# Antibody mutations against an archaeal SWIM-type domain-containing protein

The target is a SWIM-type domain-containing protein from Archaea: MRKGYTQIVLKEEEAKRIEQFIKSDKRFEGRTFSNAAKTILLEYIEYHDYLRRYGPFLKFIGAEGNLIFIYDHFIDRIVEVEVHDRMLYCRYHGNSECAHIGFCFAVPELYRVFNEKGFKQPKRIVEDEK

The starting antibody Fv, numbered sequentially along its heavy (HC) and light (LC) chains: VH: QVQLQQSGPGLVKPSGTLSLTCAVSGAPINPLYKYSWVRQSPGRGLEWIGGILIGISIRYSPSLKSRVTMSVDQPKNQFSLHLTSVTAADTAVYYCAREREEDDYWGQGTLVTVSS VL: DIQLTQSPSSLSVSVGDRVTITCRASQAVGYGVAWYQQKPGKAPKLLLYATSNLGSGVPSRFSGSGSGTDFTLTISSLQPEDFATYYCQHHSKYSFFGGGTKVEIK

A model of the two together, with the target as the first chain:
Amino acid sequence: MRKGYTQIVLKEEEAKRIEQFIKSDKRFEGRTFSNAAKTILLEYIEYHDYLRRYGPFLKFIGAEGNLIFIYDHFIDRIVEVEVHDRMLYCRYHGNSECAHIGFCFAVPELYRVFNEKGFKQPKRIVEDEK
Amino acid sequence: QVQLQQSGPGLVKPSGTLSLTCAVSGAPINPLYKYSWVRQSPGRGLEWIGGILIGISIRYSPSLKSRVTMSVDQPKNQFSLHLTSVTAADTAVYYCAREREEDDYWGQGTLVTVSS
Amino acid sequence: DIQLTQSPSSLSVSVGDRVTITCRASQAVGYGVAWYQQKPGKAPKLLLYATSNLGSGVPSRFSGSGSGTDFTLTISSLQPEDFATYYCQHHSKYSFFGGGTKVEIK
């Protein structure tokens, strides 16, 4: 084993399932299985670290039209996030950089809305430099 | 147009119960909006009484919590305030409101006087 | 509990003046404050939310700023319809209002 590297072992059926997901997602086109799988795991960690930090205080309520509704326990209000082409805008904060925006990207129920509005998957912080 | 119309008695005896109703027209009551009561008196200014997010939360002012109840009647498209054991300190103009981030709608206000 | 202290309690001003009203919280408020306008005999009306965002239909001469404990409402050029009382408000689990600032004609 090369220094600074480690391995994970997958059952054949597990690897097939991951591979099917990777092949269905255009952003992994041309990427090796190891590179894509690593990206998925690190991306999951980034979003769930964000969710763990803010998730106890925020709850996805629903979406209607181009609006996403989030209950914010800290202020006891429904916050509205506007969905634009490749941009989210928080009506409460008046910007695209607040905790409500970040929370939306951790809500699986919104992935279809994001795909329909042309959102690219977030760039990975750590990329494989093969 | 969304409009909020308040109703209820303007005179309440000490130790009695203050009861007000807010009827919403132009839109159905739903959980995306906060339905609130606020009162205003010369000695205390604007004072939030409480608010309801239907199916999510009911919050009451800590100073009034032991005496206040709020409710929603969705079939009648109304929400209500009840304040028990009233004293002269509860004399105020009472407002109902429907709150959304960039918009708010308020009732016309009801002066409630607590007097014998 | 958070107390909001507005200053001044009243202002005597002329049409066209720049008006500044302050709201000070007893402890830091991370989500900022809202501002309301109230004319005699009428319900309050939302002007600003989350410190600096204009409410629906609110003219751009109204602006807000601040962070932490100190917040400001500014009217860049007072109009005749702006003579009113102004309140700041903070939302948390509960809601709290400032004592109000009356803006009246000089």
């Amino acid at each position: 084993m090369r220094k600074g590297y480690t391995q994970i072992v997958l059952k054949e059926e597990e690897a097939k399932r991951i591979e099917q997901f990777i092949k269905s997602d255009k952003r992994f086109e041309g990427r090796t299985f190891s590179n894509a799988a690593k990206t998925i795991l690190l991306e999951y960690i980034e979003y769930h670290d964000y969710l763990r930090r803010y998730g106890p205080f925020l709850k996805f309520i629903g979406a209607e039209g181009n609006l996403i509704f989030i209950y914010d326990h800290f202020i006891d209000r429904i916050v509205e996030v506007e969905v634009h082409d490749r941009m989210l805008y928080c009506r409460y904060h008046g910007n695209s950089e607040c905790a409500h925006i970040g929370f939306c990207f951790a809500v699986p129920e919104l992935y279809r809305v994001f795909n329909e509005k042309g959102f690219k998957q977030p760039k990975r912080i750590v990329e494989d430099e093969k | 147009q969304v409009q909020l119309q308040q109703s209820g008695p303007g005179l309440v005896k000490p130790s009695g119960t203050l009861s007000l109703t807010c009827a919403v027209s132009g839109a159905p009551i739903n959980p995306l909006y906060k339905y609130s009561w606020v009162r205003q008196s010369p000695g205390r200014g604007l004072e939030w009484i409480g608010g309801i997010l239907i199916g999510i939360s009911i919050r009451y002012s800590p100073s009034l919590k032991s005496r206040v109840t709020m409710s929603v009647d969705q079939p009648k498209n109304q929400f209500s305030l009840h304040l028990t054991s009233v004293t002269a300190a509860d004399t105020a103009v009472y407002y109902c409101a429907r709150e959304r981030e960039e918009d708010d709608y308020w009732g016309q206000g009801t002066l409630v006087t607590v007097s014998s | 509990d958070i107390q909001l202290t507005q200053s001044p309690s009243s202002l005597s001003v002329s049409v066209g003046d720049r008006v500044t009203i302050t709201c000070r919280a007893s402890q830091a408020v991370g989500y900022g404050v809202a501002w309301y306008q109230q004319k005699p005999g009428k319900a309050p009306k939302l002007l600003l939310y989350a410190t600096s965002n204009l409410g629906s239909g609110v003219p751009s001469r109204f602006s807000g700023s601040g962070s932490g404990t100190d917040f400001t409402l500014t009217i860049s050029s007072l109009q005749p319809e702006d003579f009113a009382t102004y309140y700041c408000q903070h939302h948390s689990k509960y809601s709290f209002f400032g004592g109000g600032t009356k803006v009246e004609i000089k």

All structures and binding outcomes here are predicted by computation, not measured.

## Variant 1

Q: With HC leucine 53 to glycine and HC isoleucine 56 to valine, is the variant predicted to bind more strongly than the reference, initially the starting design?

A: No, more weakly. Both original CDR-H2 residues rest against target Tyr71, and HC Leu53 also meets target Arg77. The variant has no reliable modelled pose, but its smaller side chains probably sacrifice hydrophobic contact.

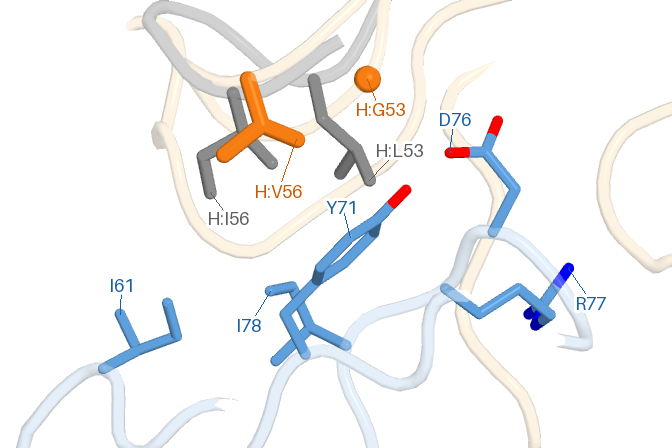
HC leucine 53 to glycine and isoleucine 56 to valine, overlaid on the reference pose, with old side chains gray, new ones orange, and target residues including Tyr71 and Arg77 blue. These views use one predicted model apiece and draw its polar contacts as dashes; the text follows the consensus of the predictions, so the two can differ.

## Variant 2

Q: Do HC isoleucine 56 to tyrosine and LC asparagine 53 to tyrosine leave less predicted affinity than the reference has?

A: Yes, less. HC Ile56 lies against target Tyr71, while LC Asn53 hydrogen-bonds to the backbone of target Tyr92. Either new ring might be too bulky, but the variant cannot be placed confidently.

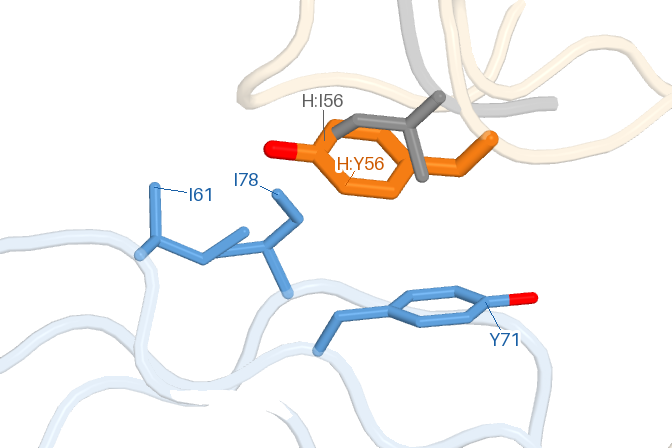
HC isoleucine 56 to tyrosine, with target Ile61, Tyr71 and Ile78.

## Variant 3

Q: Would HC proline 31 to lysine and LC asparagine 53 to arginine strengthen the modelled grip?

A: Yes, greatly, and this becomes the reference. In CDR-H1, HC Pro31 only grazes target Ile78, whereas lysine lies against target Ile61. In CDR-L2, LC Arg53 trades the bond to target Tyr92 for hydrogen bonds to target Tyr89 and the Arg91 backbone. Nearby, LC Tyr31 gains a backbone hydrogen bond to target Tyr92. Longer reach plausibly helps, though neither mutation can take sole credit.

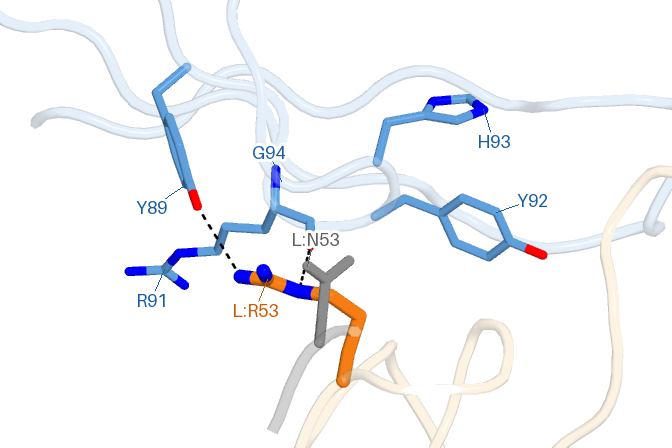
LC asparagine 53 to arginine, with target Tyr89, Arg91 and Tyr92.

## Variant 4

Q: Does LC tyrosine 31 to phenylalanine make a weaker predicted binder?

A: Yes, weaker. This CDR-L1 tyrosine hydrogen-bonds to target Asp72 and nestles among Asp72, Phe74, Ile75 and Tyr92. Phenylalanine keeps only the Ile75 contact and the backbone bond to Tyr92, suggesting that the hydroxyl anchors the whole ring.

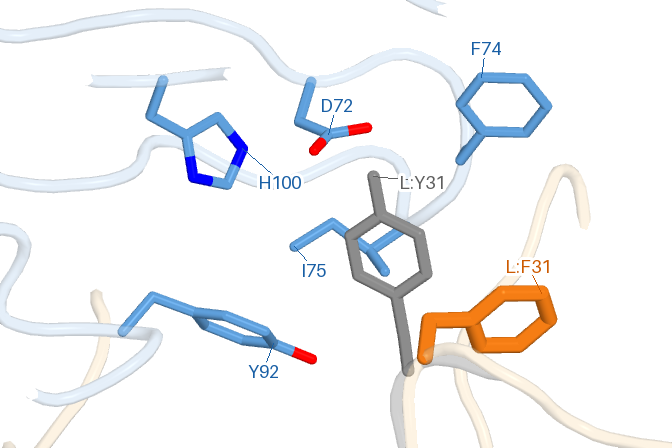
LC tyrosine 31 to phenylalanine, with target Asp72, Phe74, Ile75 and Tyr92.

## Variant 5

Q: True or false: HC glutamate 101 to lysine with LC alanine 50 to aspartate would boost predicted affinity.

A: False; it falls sharply. In CDR-H3, HC Glu101 contacts target Val79, Glu80 and Tyr92 and hydrogen-bonds to the Glu80 backbone. LC Ala50 also touches target Tyr92. No dependable pose emerges, but lysine cannot accept a hydrogen bond through its side chain, and aspartate may bury a charge against the ring.

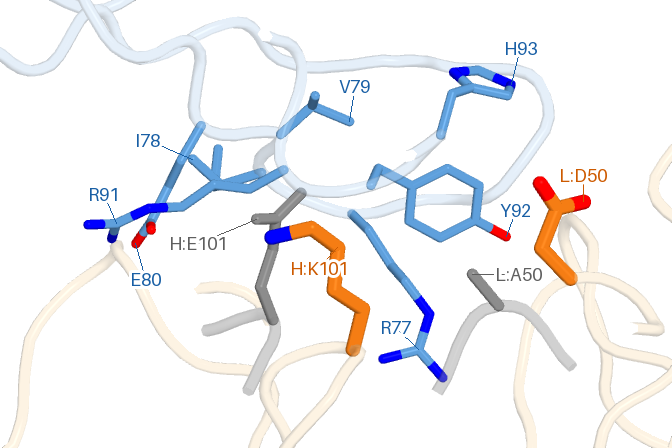
HC glutamate 101 to lysine and LC alanine 50 to aspartate, with target Val79, Glu80 and Tyr92.

## Variant 6

Q: Good or bad for predicted binding: HC lysine 34 to asparagine?

A: Very bad. HC Lys34 in CDR-H1 forms a salt bridge with target Asp76 and hydrogen-bonds to its backbone. The variant's placement is uncertain, but short, neutral asparagine presumably lacks both the reach and the charge required.

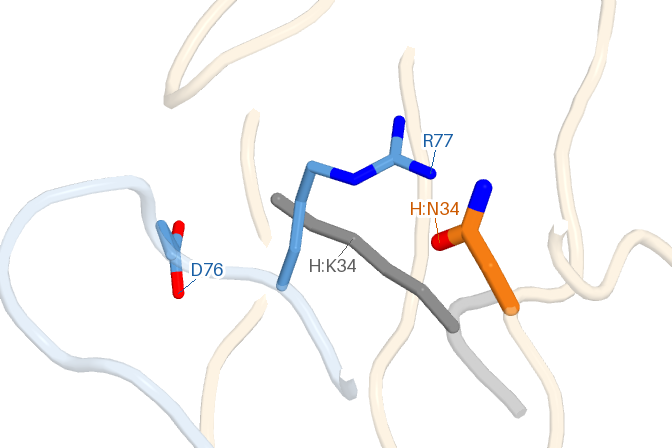
HC lysine 34 to asparagine, with target Asp76 and Arg77.

## Variant 7

Q: Is the LC arginine 53 to alanine variant expected to bind more strongly than the reference?

A: No, more weakly. Alanine loses the hydrogen bonds to target Tyr89 and the Arg91 backbone and makes no lasting contact. This suggests that arginine's long, hydrogen-donating side chain contributes in its own right.

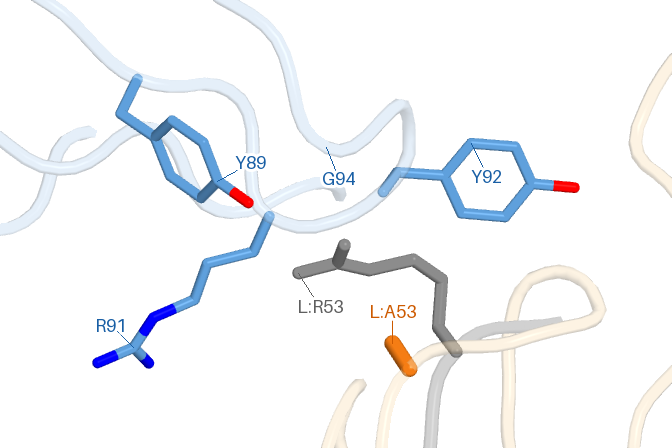
LC arginine 53 to alanine, with target Tyr89 and Arg91.

## Variant 8

Q: With HC lysine 31 to glycine and HC leucine 32 to phenylalanine, does the variant retain less computed affinity than the reference?

A: Yes, it retains less. HC Lys31 leans on target Ile61, which glycine merely brushes. HC Phe32 keeps leucine's contact with target Phe69 and adds Ile61 and Gly62. Losing lysine or loosening the loop may outweigh that wider contact, or the ring may fit poorly.

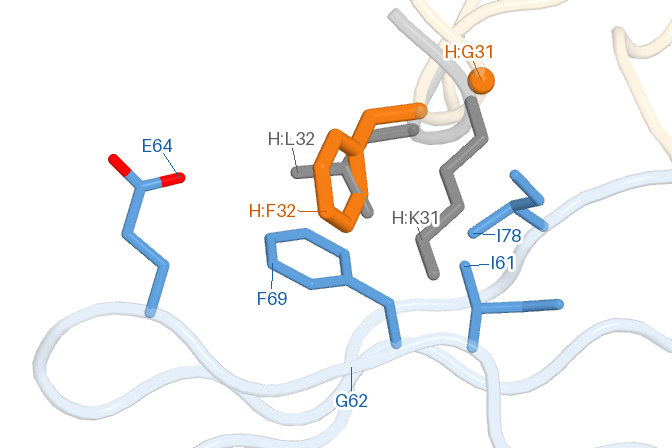
HC lysine 31 to glycine and leucine 32 to phenylalanine, with target Ile61, Gly62 and Phe69.

## Variant 9

Q: Would LC tyrosine 31 to phenylalanine with LC lysine 93 to arginine strengthen the predicted grip?

A: No, the grip weakens. LC Phe31 again loses the bond to target Asp72 and much of its packing. At LC 93 in CDR-L3, either side chain only skims target Phe74 and Asp76, so the missing hydroxyl is the likely cause.

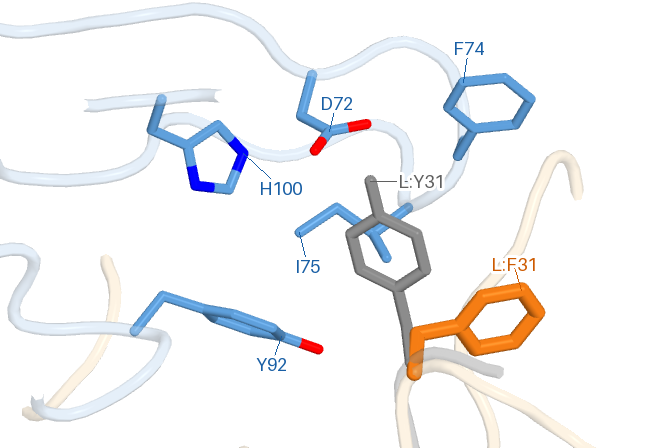
LC tyrosine 31 to phenylalanine, with target Asp72, Phe74 and Ile75.

## Variant 10

Q: Do HC glycine 55 to alanine and HC glutamate 101 to aspartate make a weaker modelled binder?

A: Yes, weaker. HC Asp101 keeps the bond to the target's Glu80 backbone but no longer packs against Val79, Glu80 or Tyr92. HC Ala55 loses glycine's faint contact with target Lys59. Aspartate may be too short, although the alanine could also contribute.

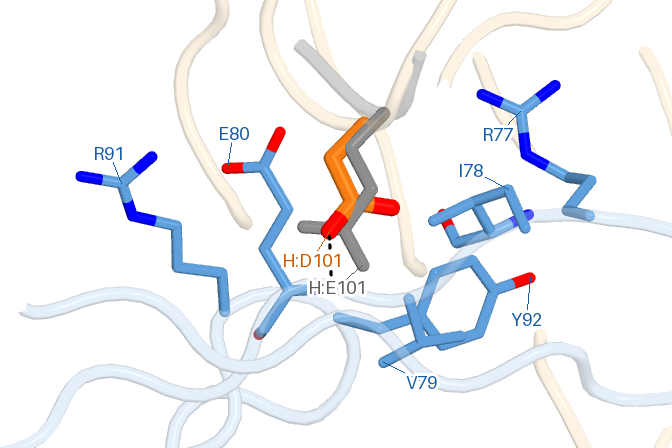
HC glutamate 101 to aspartate, with target Val79, Glu80 and Tyr92.

## Variant 11

Q: True or false: HC leucine 53 to isoleucine would boost computed affinity.

A: True; it rises, and this becomes the reference. Isoleucine keeps leucine's contacts with target Tyr71 and Ile78 but withdraws from Asp76. Meanwhile, HC Leu32 replaces HC Lys31 against target Ile61. Branching nearer the backbone may suit this hydrophobic patch while leaving the charged Asp76 less crowded.

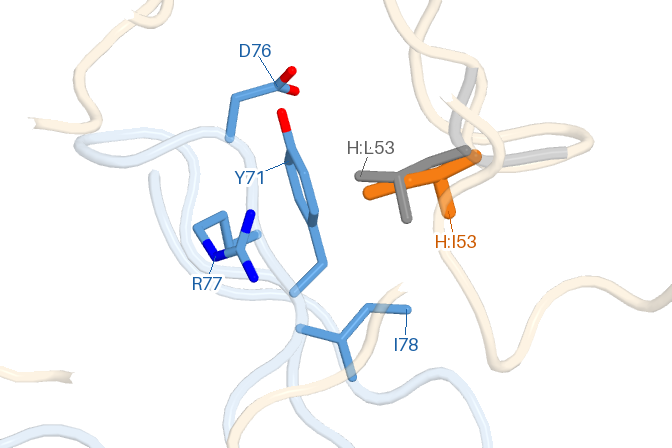
HC leucine 53 to isoleucine, with target Tyr71, Asp76 and Ile78.

## Variant 12

Q: Good or bad for predicted binding: HC glycine 55 to glutamate with LC tyrosine 49 to phenylalanine?

A: Neither, so the reference stands. HC 55 hardly reaches target Lys59 in either form. At framework position LC 49, either ring rests on target Tyr92, so this hydroxyl appears dispensable.

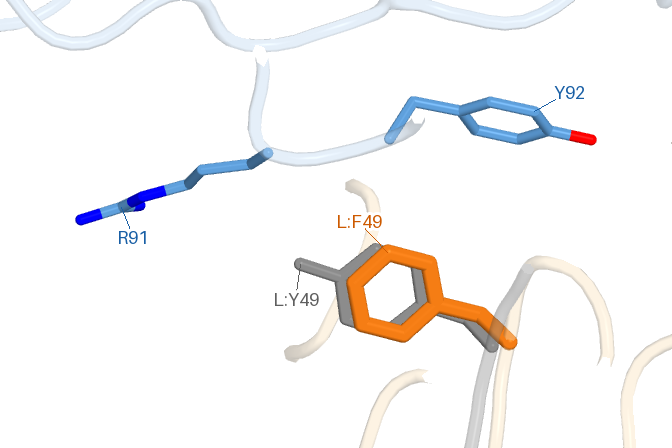
LC tyrosine 49 to phenylalanine, with target Arg91 and Tyr92.

## Variant 13

Q: Is the HC arginine 59 to glycine variant a stronger predicted binder than the reference?

A: No, weaker. HC Arg59 in CDR-H2 lies against target Asp76, while glycine makes no stable contact. Losing both packing and positive charge beside that acid probably explains the decline.

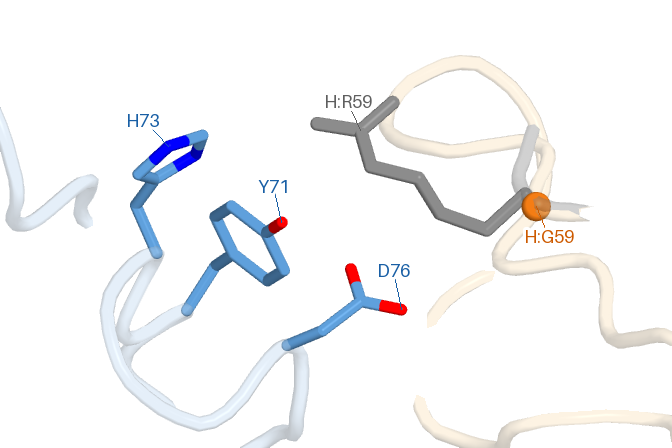
HC arginine 59 to glycine, with target Tyr71, His73 and Asp76.

## Variant 14

Q: Does the LC serine 92 to glycine variant retain less predicted affinity than the reference?

A: No, about the same, and the reference is kept. Either residue at this CDR-L3 position only brushes target Phe74, Ile75 and Asp76. HC Arg59 gains a salt bridge with target Asp76, without evident benefit.

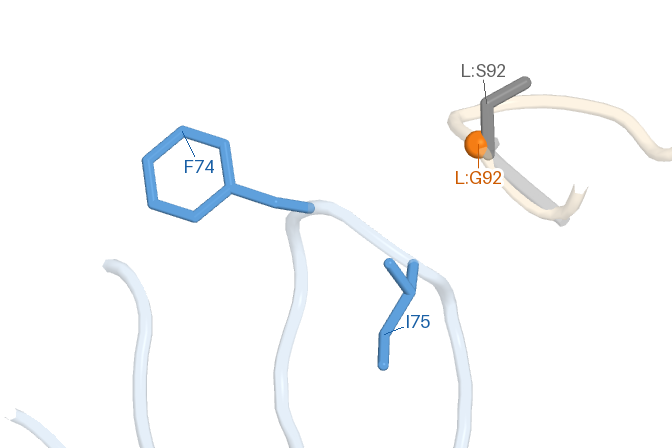
LC serine 92 to glycine, with target Phe74 and Ile75.

## Variant 15

Q: Would LC glycine 30 to aspartate with LC serine 92 to glycine strengthen the modelled grip?

A: Yes, and this becomes the reference. LC 30 makes no lasting target contact before or after, and LC 92 remains marginal. HC Arg59 again gains the salt bridge with target Asp76, now adding a hydrogen bond to the target's His73 backbone. Since LC Gly92 alone is neutral, the aspartate or the pairing seems responsible, but their own contacts do not explain how.

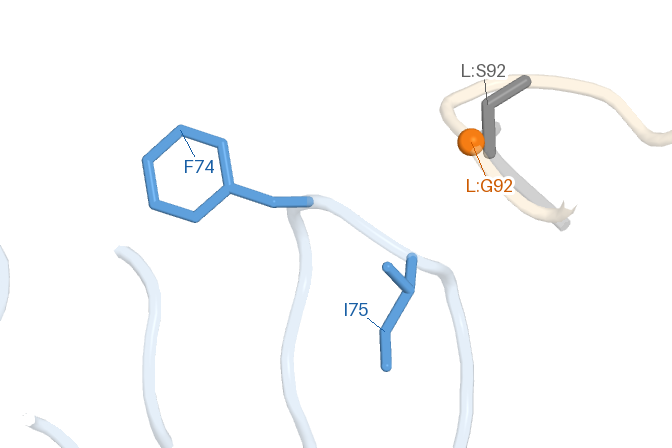
LC serine 92 to glycine, with target Phe74 and Ile75.

## What the target wants

The best design overall is variant 15: VH: QVQLQQSGPGLVKPSGTLSLTCAVSGAPINKLYKYSWVRQSPGRGLEWIGGIIIGISIRYSPSLKSRVTMSVDQPKNQFSLHLTSVTAADTAVYYCAREREEDDYWGQGTLVTVSS VL: DIQLTQSPSSLSVSVGDRVTITCRASQAVDYGVAWYQQKPGKAPKLLLYATSRLGSGVPSRFSGSGSGTDFTLTISSLQPEDFATYYCQHHGKYSFFGGGTKVEIK

It carries HC Lys31 and Ile53 with LC Asp30, Arg53 and Gly92. It is predicted to bind far better than the start, with moderate confidence in the modelled interface.

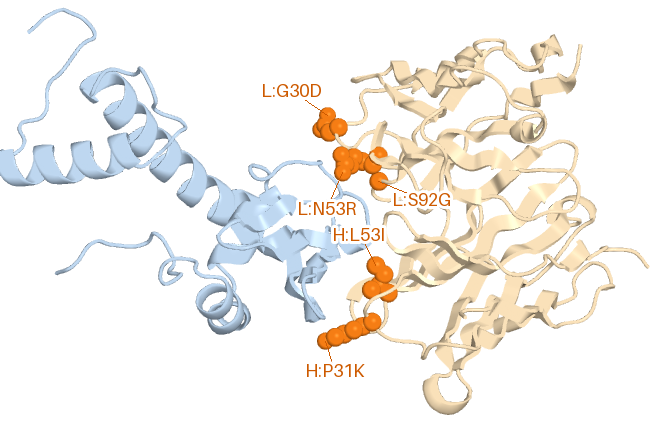
The final complex, with the target pale blue, the binder pale orange, and side chains that differ from the start as orange spheres.

The predictions favor long, positive side chains at HC 34 and HC 59 beside target Asp76. They favor tyrosine at LC 31, with its hydroxyl on target Asp72, and arginine at LC 53, reaching target Tyr89 and the Arg91 backbone. Against target Tyr71 and Ile78, isoleucine outperforms leucine at HC 53. Paired mutations suggest, less firmly, keeping hydrophobic HC Ile56, full-length HC Glu101 and small LC Ala50.

The predictions argue against trimming these side chains or removing the LC Tyr31 hydroxyl. The steepest computed losses come from replacing HC Lys34 with asparagine, and from reversing the charge at HC 101 while placing an acid at LC 50.